Researcher: The target is an Rrf2 family transcriptional regulator from Planctomycetota, possibly a single domain of it: MAIIKRETDYAVRALRKLAGADDFVSVSVLAEGEDVPAIFLRKIMQRLNRAGMVQSRQGPFGGYRLNVAPEDITLLDVVETVQGPLVMNECFVEPEVCRRTEFCPVRVRLAELQVELNARLAEVTLGEVFSAEPAGEGAAR

The starting binder is a nanobody, numbered sequentially along its chain: DVQLQESGGGLVQAGGSLRLSCAASGSFDDFLIVGWWRQAPGKEREFVARIIPGNKPLLADSVKGRFTISIDSAENTLALQMNRLKPEDTAVYYCFAYQDGDYWGQGTQVTVSS

In silico complex, binder last:
Amino acid sequence: MAIIKRETDYAVRALRKLAGADDFVSVSVLAEGEDVPAIFLRKIMQRLNRAGMVQSRQGPFGGYRLNVAPEDITLLDVVETVQGPLVMNECFVEPEVCRRTEFCPVRVRLAELQVELNARLAEVTLGEVFSAEPAGEGAAR
Amino acid sequence: DVQLQESGGGLVQAGGSLRLSCAASGSFDDFLIVGWWRQAPGKEREFVARIIPGNKPLLADSVKGRFTISIDSAENTLALQMNRLKPEDTAVYYCFAYQDGDYWGQGTQVTVSS
């Protein structure tokens, strides 16, 4: 079971394509070569727009463009924007699921791991992710 | 239904400062995204700053270094501190929150005179 959902993978890939572009990119172009319907990708891009990561433009030459530098976007930002808060189990978001939330030894240890996981994801920027990729057609740096 | 109310707008000379506040009928901790957008006359509404609660803020390049966004959890308010204001910052500023839908305040006018 993956903690990071496919929606987040698609978001990161779309953001990479935008980082390599000079102008607005349509959802159709962003979806090229991806195993995702353009309608689904459009929903992801709307979430990224709400979070200020991308700017949208309407019209025949419209689409999406990065609104901020990749160095200012963390993996945690993308995860939480697209799939919501990243949690180790249901007790962290729905206390009524776990009857002993405050004093449960398992919850205490999982809360510690949750903080560390979030901190690690927040340390990684998309600028670093995109720079680590092999040199290719505009994907480096 | 969530209600957002801005305050703190006004007229200020270039180089001056203003602090905007937004109060919400619900807890800001319950939203996925909270932030500020602005709209100048004849232009589309544009992103200014946002917080995903528990994360560091994100600011538009045009305001980085001059604006600061924060949540005061005790007061349950979202603040935008605007320093070194320029005439280009003149706009209606909207408090924004996202949860199960988009929620917008009524807007507060900020006018920066040269």
């Amino acid at each position: 079971m993956a903690i990071i959902k496919r929606e987040t993978d698609y978001a990161v890939r779309a953001l990479r394509k935008l980082a390599g572009a000079d102008d607005f990119v349509s959802v159709s172009v962003l979806a090229e070569g991806e195993d995702v319907p353009a309608i689904f990708l459009r929903k992801i891009m709307q979430r990224l727009n709400r979070a200020g990561m991308v700017q949208s433009r309407q019209g025949p030459f419209g689409g999406y463009r990065l609104n901020v530098a990749p160095e200012d976007i963390t993996l945690l930002d993308v995860v939480e924007t697209v799939q919501g808060p990243l949690v180790m189990n249901e007790c962290f978001v729905e206390p009524e699921v776990c009857r002993r939330t405050e004093f449960c030894p398992v919850r205490v240890r999982l809360a510690e791991l949750q903080v560390e996981l979030n901190a690690r994801l927040a340390e990684v920027t998309l600028g670093e992710v995109f720079s680590a990729e092999p040199a290719g057609e505009g994907a480096a740096r | 239904d969530v209600q957002l109310q801005e305050s703190g707008g006004g007229l200020v000379q270039a180089g001056g400062s203003l602090r905007l506040s937004c109060a919400a009928s619900g807890s800001f901790d319950d939203f996925l995204i909270v932030g500020w957008w602005r709209q100048a006359p004849g232009k589309e509404r544009e992103f200014v700053a946002r917080i995903i609660p528990g994360n560091k803020p994100l600011l538009a390049d045009s305001v980085k270094g001059r604006f600061t966004i924060s949540i005061d959890s005790a007061e349950n308010t979202l603040a935008l501190q605007m320093n070194r204001l320029k005439p280009e910052d003149t706009a209606v500023y909207y408090c924004f929150a996202y949860q199960d839908g988009d929620y917008w305040g009524q807007g507060t006018q900020v006018t920066v005179s040269s």

Modeller: Every structure and binding outcome here is a computed prediction, with nothing measured.

Researcher: In the first trial, how do the binder edits R50G, L58A and Y98F affect the favourability of binding?

Modeller: It is predicted to drop sharply, and the variant has no reliable pose. In the starting design, the binder's R50 in CDR2 forms a salt bridge with target D77 and hydrogen-bonds to the backbone of target A51. Its L58, also in CDR2, rests against target V68 and D72, and Y98 in CDR3 lies against the target's own R50. Glycine and alanine remove most of their side chains, while phenylalanine drops a hydroxyl. The larger deletions are plausible causes, but they aren't tested separately.

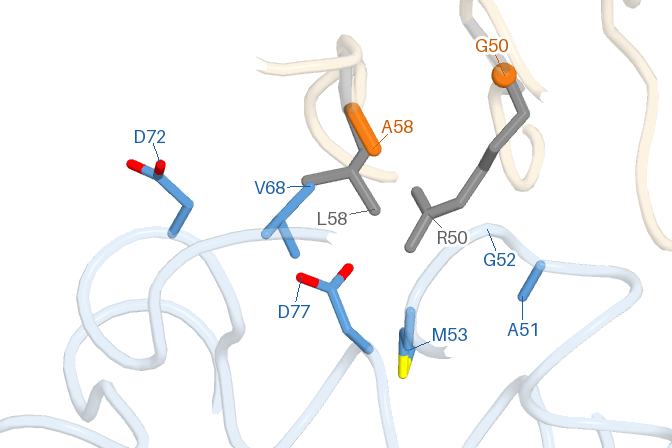
L58A and R50G are laid onto the earlier pose near target A51, V68, D72 and D77, with old side chains gray, new ones orange and target residues blue. Dashes in these pictures mark polar contacts in a single prediction; the text counts only contacts that most of the models share.

Researcher: How should a variant with I52R and D102I rank against the baseline?

Modeller: Far below it in predicted binding, with no dependable placement. I52 in CDR2 touches target E80, and D102 in CDR3 pairs with target R50. Arginine might seem suited to a nearby glutamate, but isoleucine at 102 cannot keep the existing salt bridge. Either edit could be responsible.

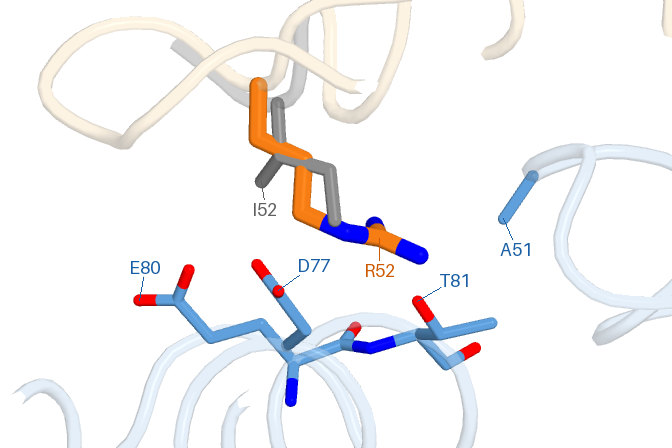
I52R is overlaid on the earlier pose beside target D77, E80 and T81.

Researcher: Do L58E, Y98L and D102I favour or disfavour binding?

Modeller: They strongly disfavour it in the prediction, and the pose becomes uncertain. Glutamate at binder position 58 would put a negative charge beside target D72. The other edits remove an aromatic ring and an acid from around target R50, both natural partners for arginine.

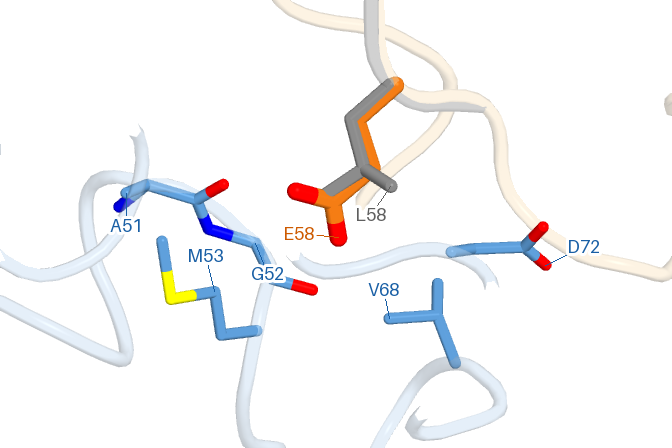
L58E is placed on the earlier pose near target V68 and D72.

Researcher: Assess whether I52E with K56Y helps or damages binding.

Modeller: Predicted binding suffers badly, and no convincing complex emerges. The binder's K56, in CDR2, has no steady contact to lose, but replacing it removes a positive charge while I52E adds a negative one near target D77 and E80. Repulsion is a reasonable inference.

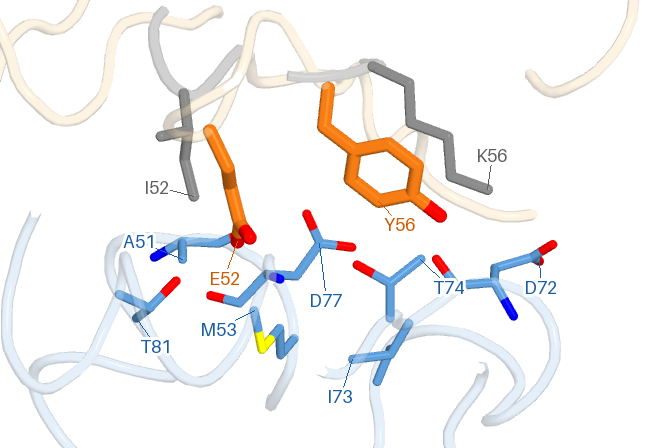
I52E and K56Y are superimposed on the earlier pose near target D72, D77 and T81.

Researcher: Tell me whether I33V affects how the binder binds.

Modeller: It seems to: predicted binding weakens greatly. I33 in CDR1 nestles against R50 and A51 on a target helix. Valine is only one carbon smaller, yet the variant can't be placed with confidence, which suggests this spot depends on a close fit.

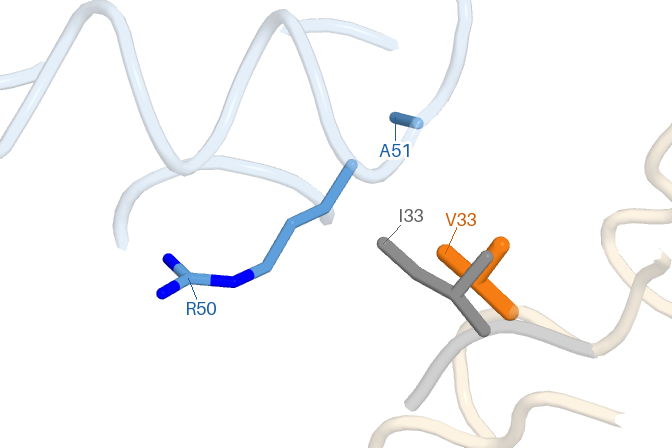
I33V is shown beside target R50 and A51.

Researcher: Rank I52L against the baseline. Which binds more strongly?

Modeller: The variant is predicted to be far stronger, so it becomes the baseline. Isoleucine touches target E80, whereas leucine sits against target D77, roughly a helical turn earlier. The binder's Y98 also gains packing and a hydrogen bond with target R47. The side chains are equal in size and both nonpolar, so the different branching probably lets the binder seat better.

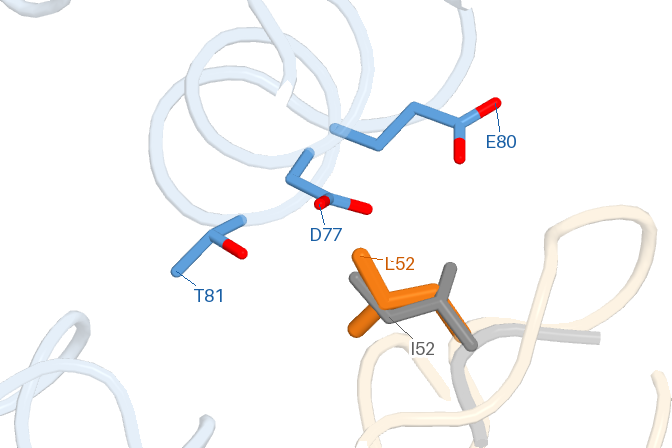
I52L is shown with target D77, E80 and T81.

Researcher: What happens to the favourability of binding with L52R and N55D?

Modeller: It goes down in the prediction. The new arginine makes salt bridges with target D77 and E80 and hydrogen-bonds to target T81. However, N55 in CDR2 had touched target L76 and hydrogen-bonded to both acids, and aspartate holds no steady contact there, perhaps because it is repelled. Binder I33 also loses its packing on target R50, and binder Y98 its hydrogen bond to target R47. New salt bridges don't guarantee a better interface overall.

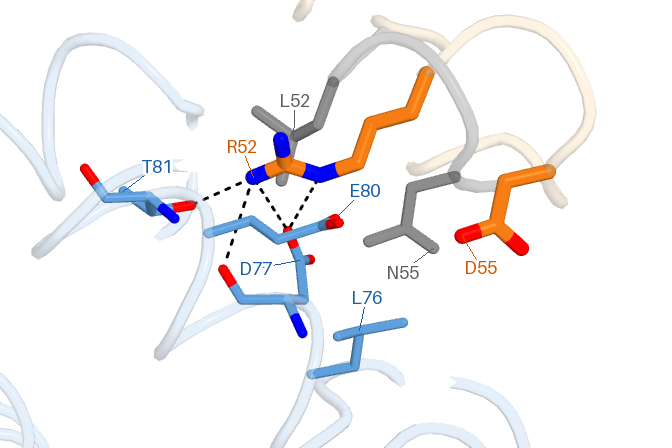
L52R and N55D are shown with target L76, D77, E80 and T81.

Researcher: Where does a variant with L32Y, L52R and D102G rank?

Modeller: Its predicted binding is far below the baseline, without a trustworthy pose. L32 in CDR1 only grazes target R47, G84 and P85, and tyrosine adds bulk there. Arginine replaces the leucine against target D77, and glycine at 102 gives up the salt bridge to target R50. Their separate effects can't be untangled.

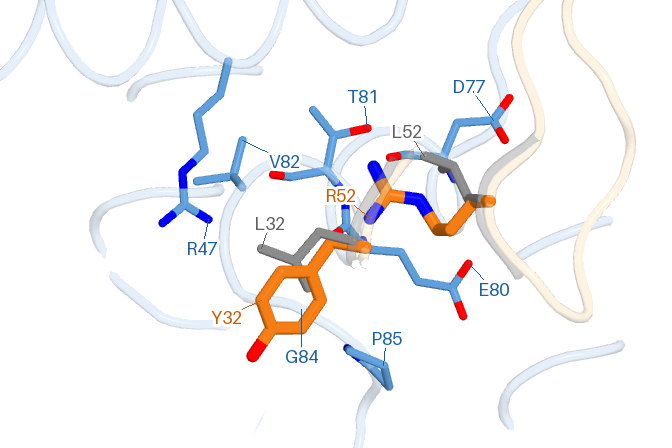
L52R and L32Y are laid onto the earlier pose near target R47, D77, E80, G84 and P85.

Researcher: Comment on whether R50F, L52G and L58S favour or disfavour binding.

Modeller: They are predicted to disfavour it heavily, leaving the placement unresolved. Phenylalanine can't reproduce the binder arginine's bonds to target A51 and D77. Glycine removes the packing on target D77, and serine offers little to target G52 and V68, where leucine rested. Much of CDR2's grip probably goes at once.

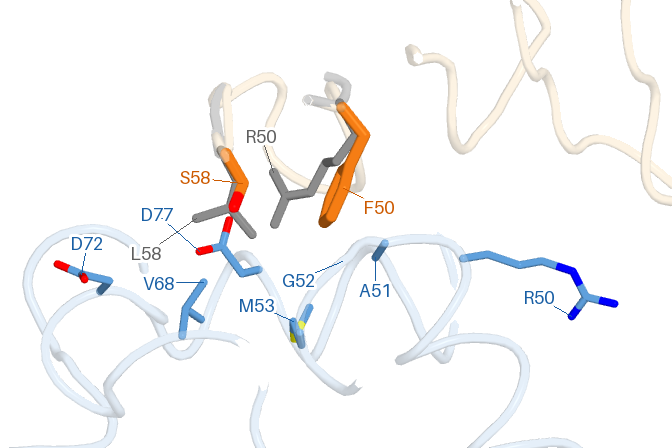
R50F and L58S are overlaid on the earlier pose near target A51, G52, V68 and D77.

Researcher: Are L52I, N55Q and G101N helpful or damaging?

Modeller: Very damaging, according to the prediction, with no settled pose. L52I undoes the earlier gain. N55Q lengthens the side chain that hydrogen-bonds to target D77 and E80, and G101N changes a CDR3 residue with no steady contact. The reversal is a likely contributor, though the others may matter too.

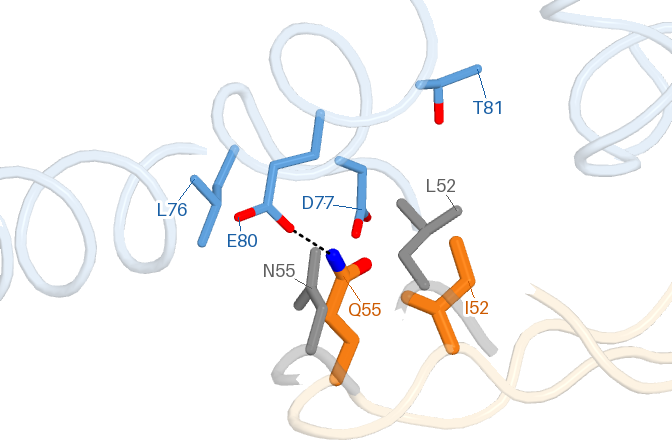
N55Q and L52I are shown near target L76, D77, E80 and T81.

Researcher: Does L32W affect binding?

Modeller: It appears to: modelled binding is much weaker. Where leucine made only glancing contact, tryptophan packs against target E80, G84 and P85 and hydrogen-bonds to the E80 backbone. Meanwhile binder Y98 loses target R47, and binder D102 stops packing against target R50. The large ring may win its local contacts at the expense of CDR3's fit.

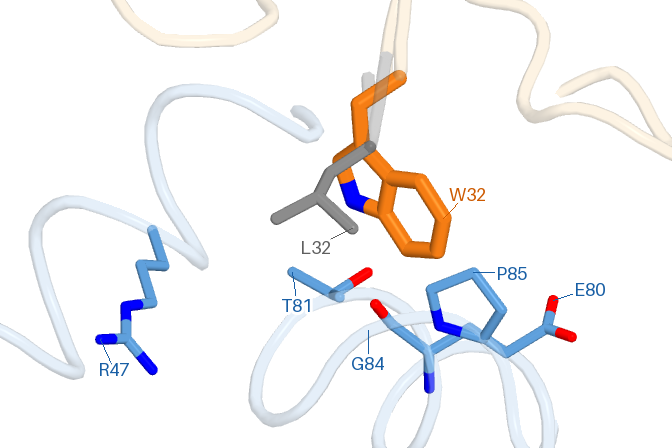
L32W is shown with target R47, E80, G84 and P85.

Researcher: Which binds more strongly, L32Y on its own or the baseline?

Modeller: The baseline, by a wide predicted margin. Tyrosine lies against target P85, but binder N55 loses its hydrogen bond to target D77, and binder Y98 again parts from target R47. In this setting, the ring seems to disturb more than it adds.

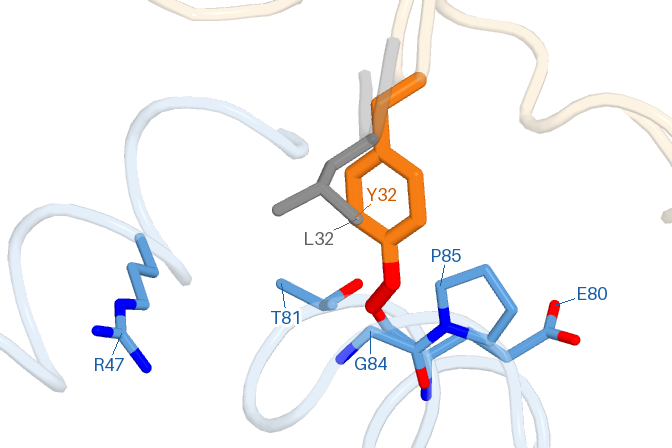
L32Y is shown with target R47, E80, G84 and P85.

Researcher: How does the favourability of binding change when L32Y comes with N55L?

Modeller: It is predicted to fall, though less steeply than with L32Y alone. The tyrosine has no lasting contact. Leucine at 55 packs along target L76, D77 and E80, but can't make asparagine's hydrogen bonds. Binder L52 loses target D77, and binder Y98 loses target R47. The new packing may compensate in part.

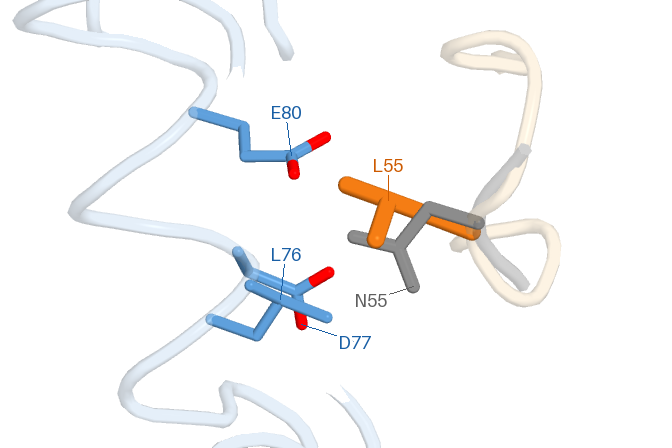
N55L is shown with target L76, D77 and E80.

Researcher: How should L32Y with P53R rank against the baseline?

Modeller: Above it in predicted binding, and both edits carry forward. Proline at 53 in CDR2 had no steady contact, whereas arginine lies against target E80 and forms a salt bridge with it. Y32 now hydrogen-bonds to that glutamate's backbone and packs against it and target P85. Binder D61, in the framework, gains a backbone hydrogen bond with target N67, although binder R50 and L52 lose their contacts with target D77.

Since L32Y alone fares badly, P53R makes the difference in this background, perhaps by anchoring E80 where the tyrosine can reach it. Whether P53R would help without the tyrosine is untested.

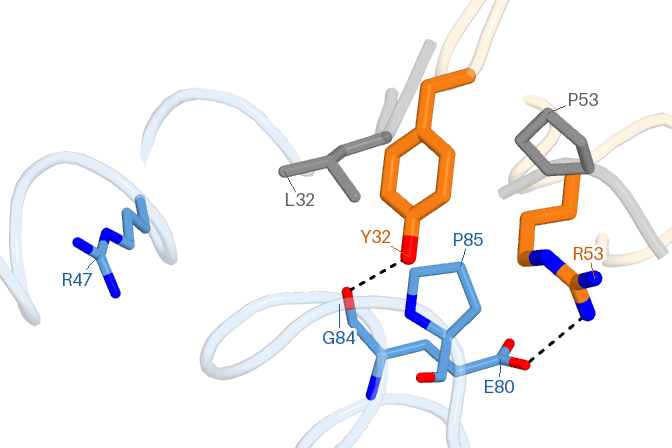
L32Y and P53R are shown with target R47, E80, G84 and P85.

Researcher: Do L52I, L59I and Y98N favour or disfavour binding?

Modeller: They are predicted to disfavour it strongly, and the pose is no longer reliable. In CDR2, L52 now only brushes target D77, E80 and T81, and L59 brushes target V68. Y98N removes the ring lying against target R50, the clearest direct loss. Still, the earlier result at 52 warns against assuming isoleucine is harmless.

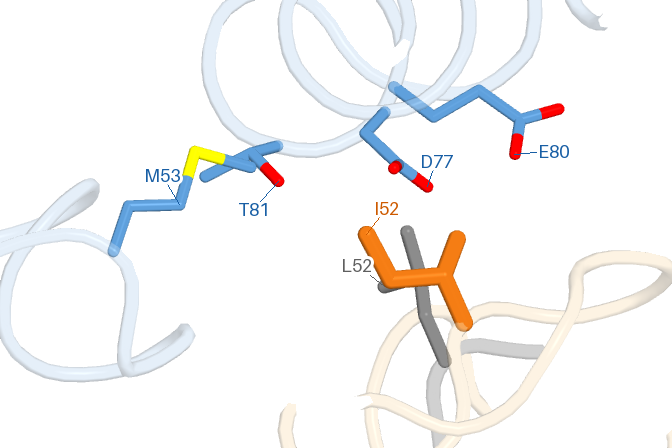
L52I is shown near target D77, E80 and T81.

Researcher: Assess whether Y32F with R53P helps or damages binding.

Modeller: Predicted binding suffers greatly. Phenylalanine keeps the contact with target P85 but lacks the hydroxyl to bond to the target's E80 backbone. Proline gives up the salt bridge and scarcely reaches E80. Binder R50 regains its salt bridge with target D77, which doesn't make up the loss. This supports the hold on E80 being important, without separating the edits.

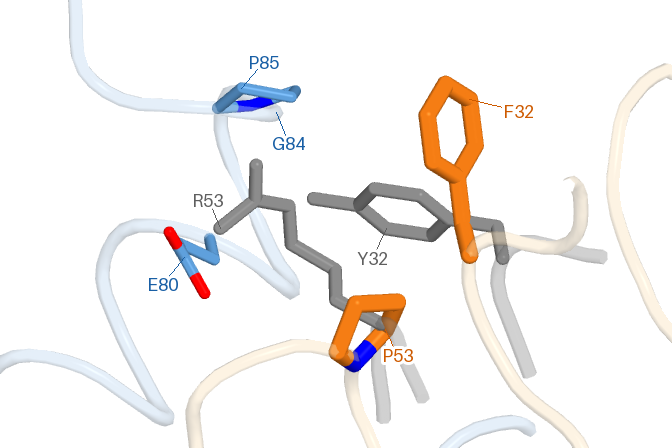
Y32F and R53P are shown with target E80, G84 and P85.

Researcher: Tell me whether D29L, L59V and D100S affect binding.

Modeller: They seem to: predicted binding improves, and all three are kept. Binder positions 29 in CDR1 and 100 in CDR3 have no steady contact before or after, and valine at 59 skims target V68 much as leucine did. Binder K56 gains packing against target E80. Removing negative charge might ease the approach to an acidic patch, but the edited residues' contacts don't explain the gain.

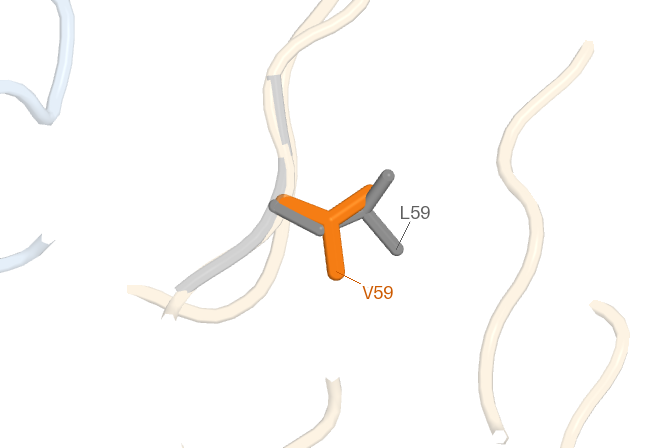
L59V is shown with no target residue close enough to be drawn.

Researcher: Which design is best overall?

Modeller: This last baseline, carrying D29L, L32Y, I52L, P53R, L59V and D100S. It has a confidently modelled interface and is predicted to bind far better than the start. Its sequence is: DVQLQESGGGLVQAGGSLRLSCAASGSFLDFYIVGWWRQAPGKEREFVARILRGNKPLVADSVKGRFTISIDSAENTLALQMNRLKPEDTAVYYCFAYQSGDYWGQGTQVTVSS

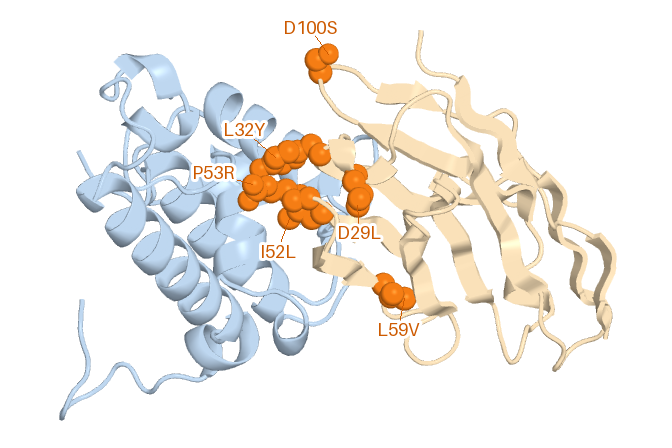
The whole final complex is shown with the target pale blue, the binder pale orange and side chains that differ from the start as orange spheres.

Researcher: What does this target want from a binder?

Modeller: Around target E80, the predictions favour positive side chains at binder positions 53 and 56, both forming salt bridges, with tyrosine at 32 reaching the E80 backbone and target P85. At target R50 and A51, they favour isoleucine at 33, aromatic rings at 96 and 98, an acid at 102, and the binder's R50 bonding to the A51 backbone. Along target G52 and N67 to D72, binder F47 and L58 supply packing, D61 supplies hydrogen bonds to the backbone, and K64 pairs with D72. Leucine is preferred at 52, even though its final contact is light.

The predictions argue against shrinking I33 or enlarging position 32 on its own. Less certainly, because those edits come in groups, they discourage new acids facing target D72, D77 and E80, and stripping away the partners of target R50.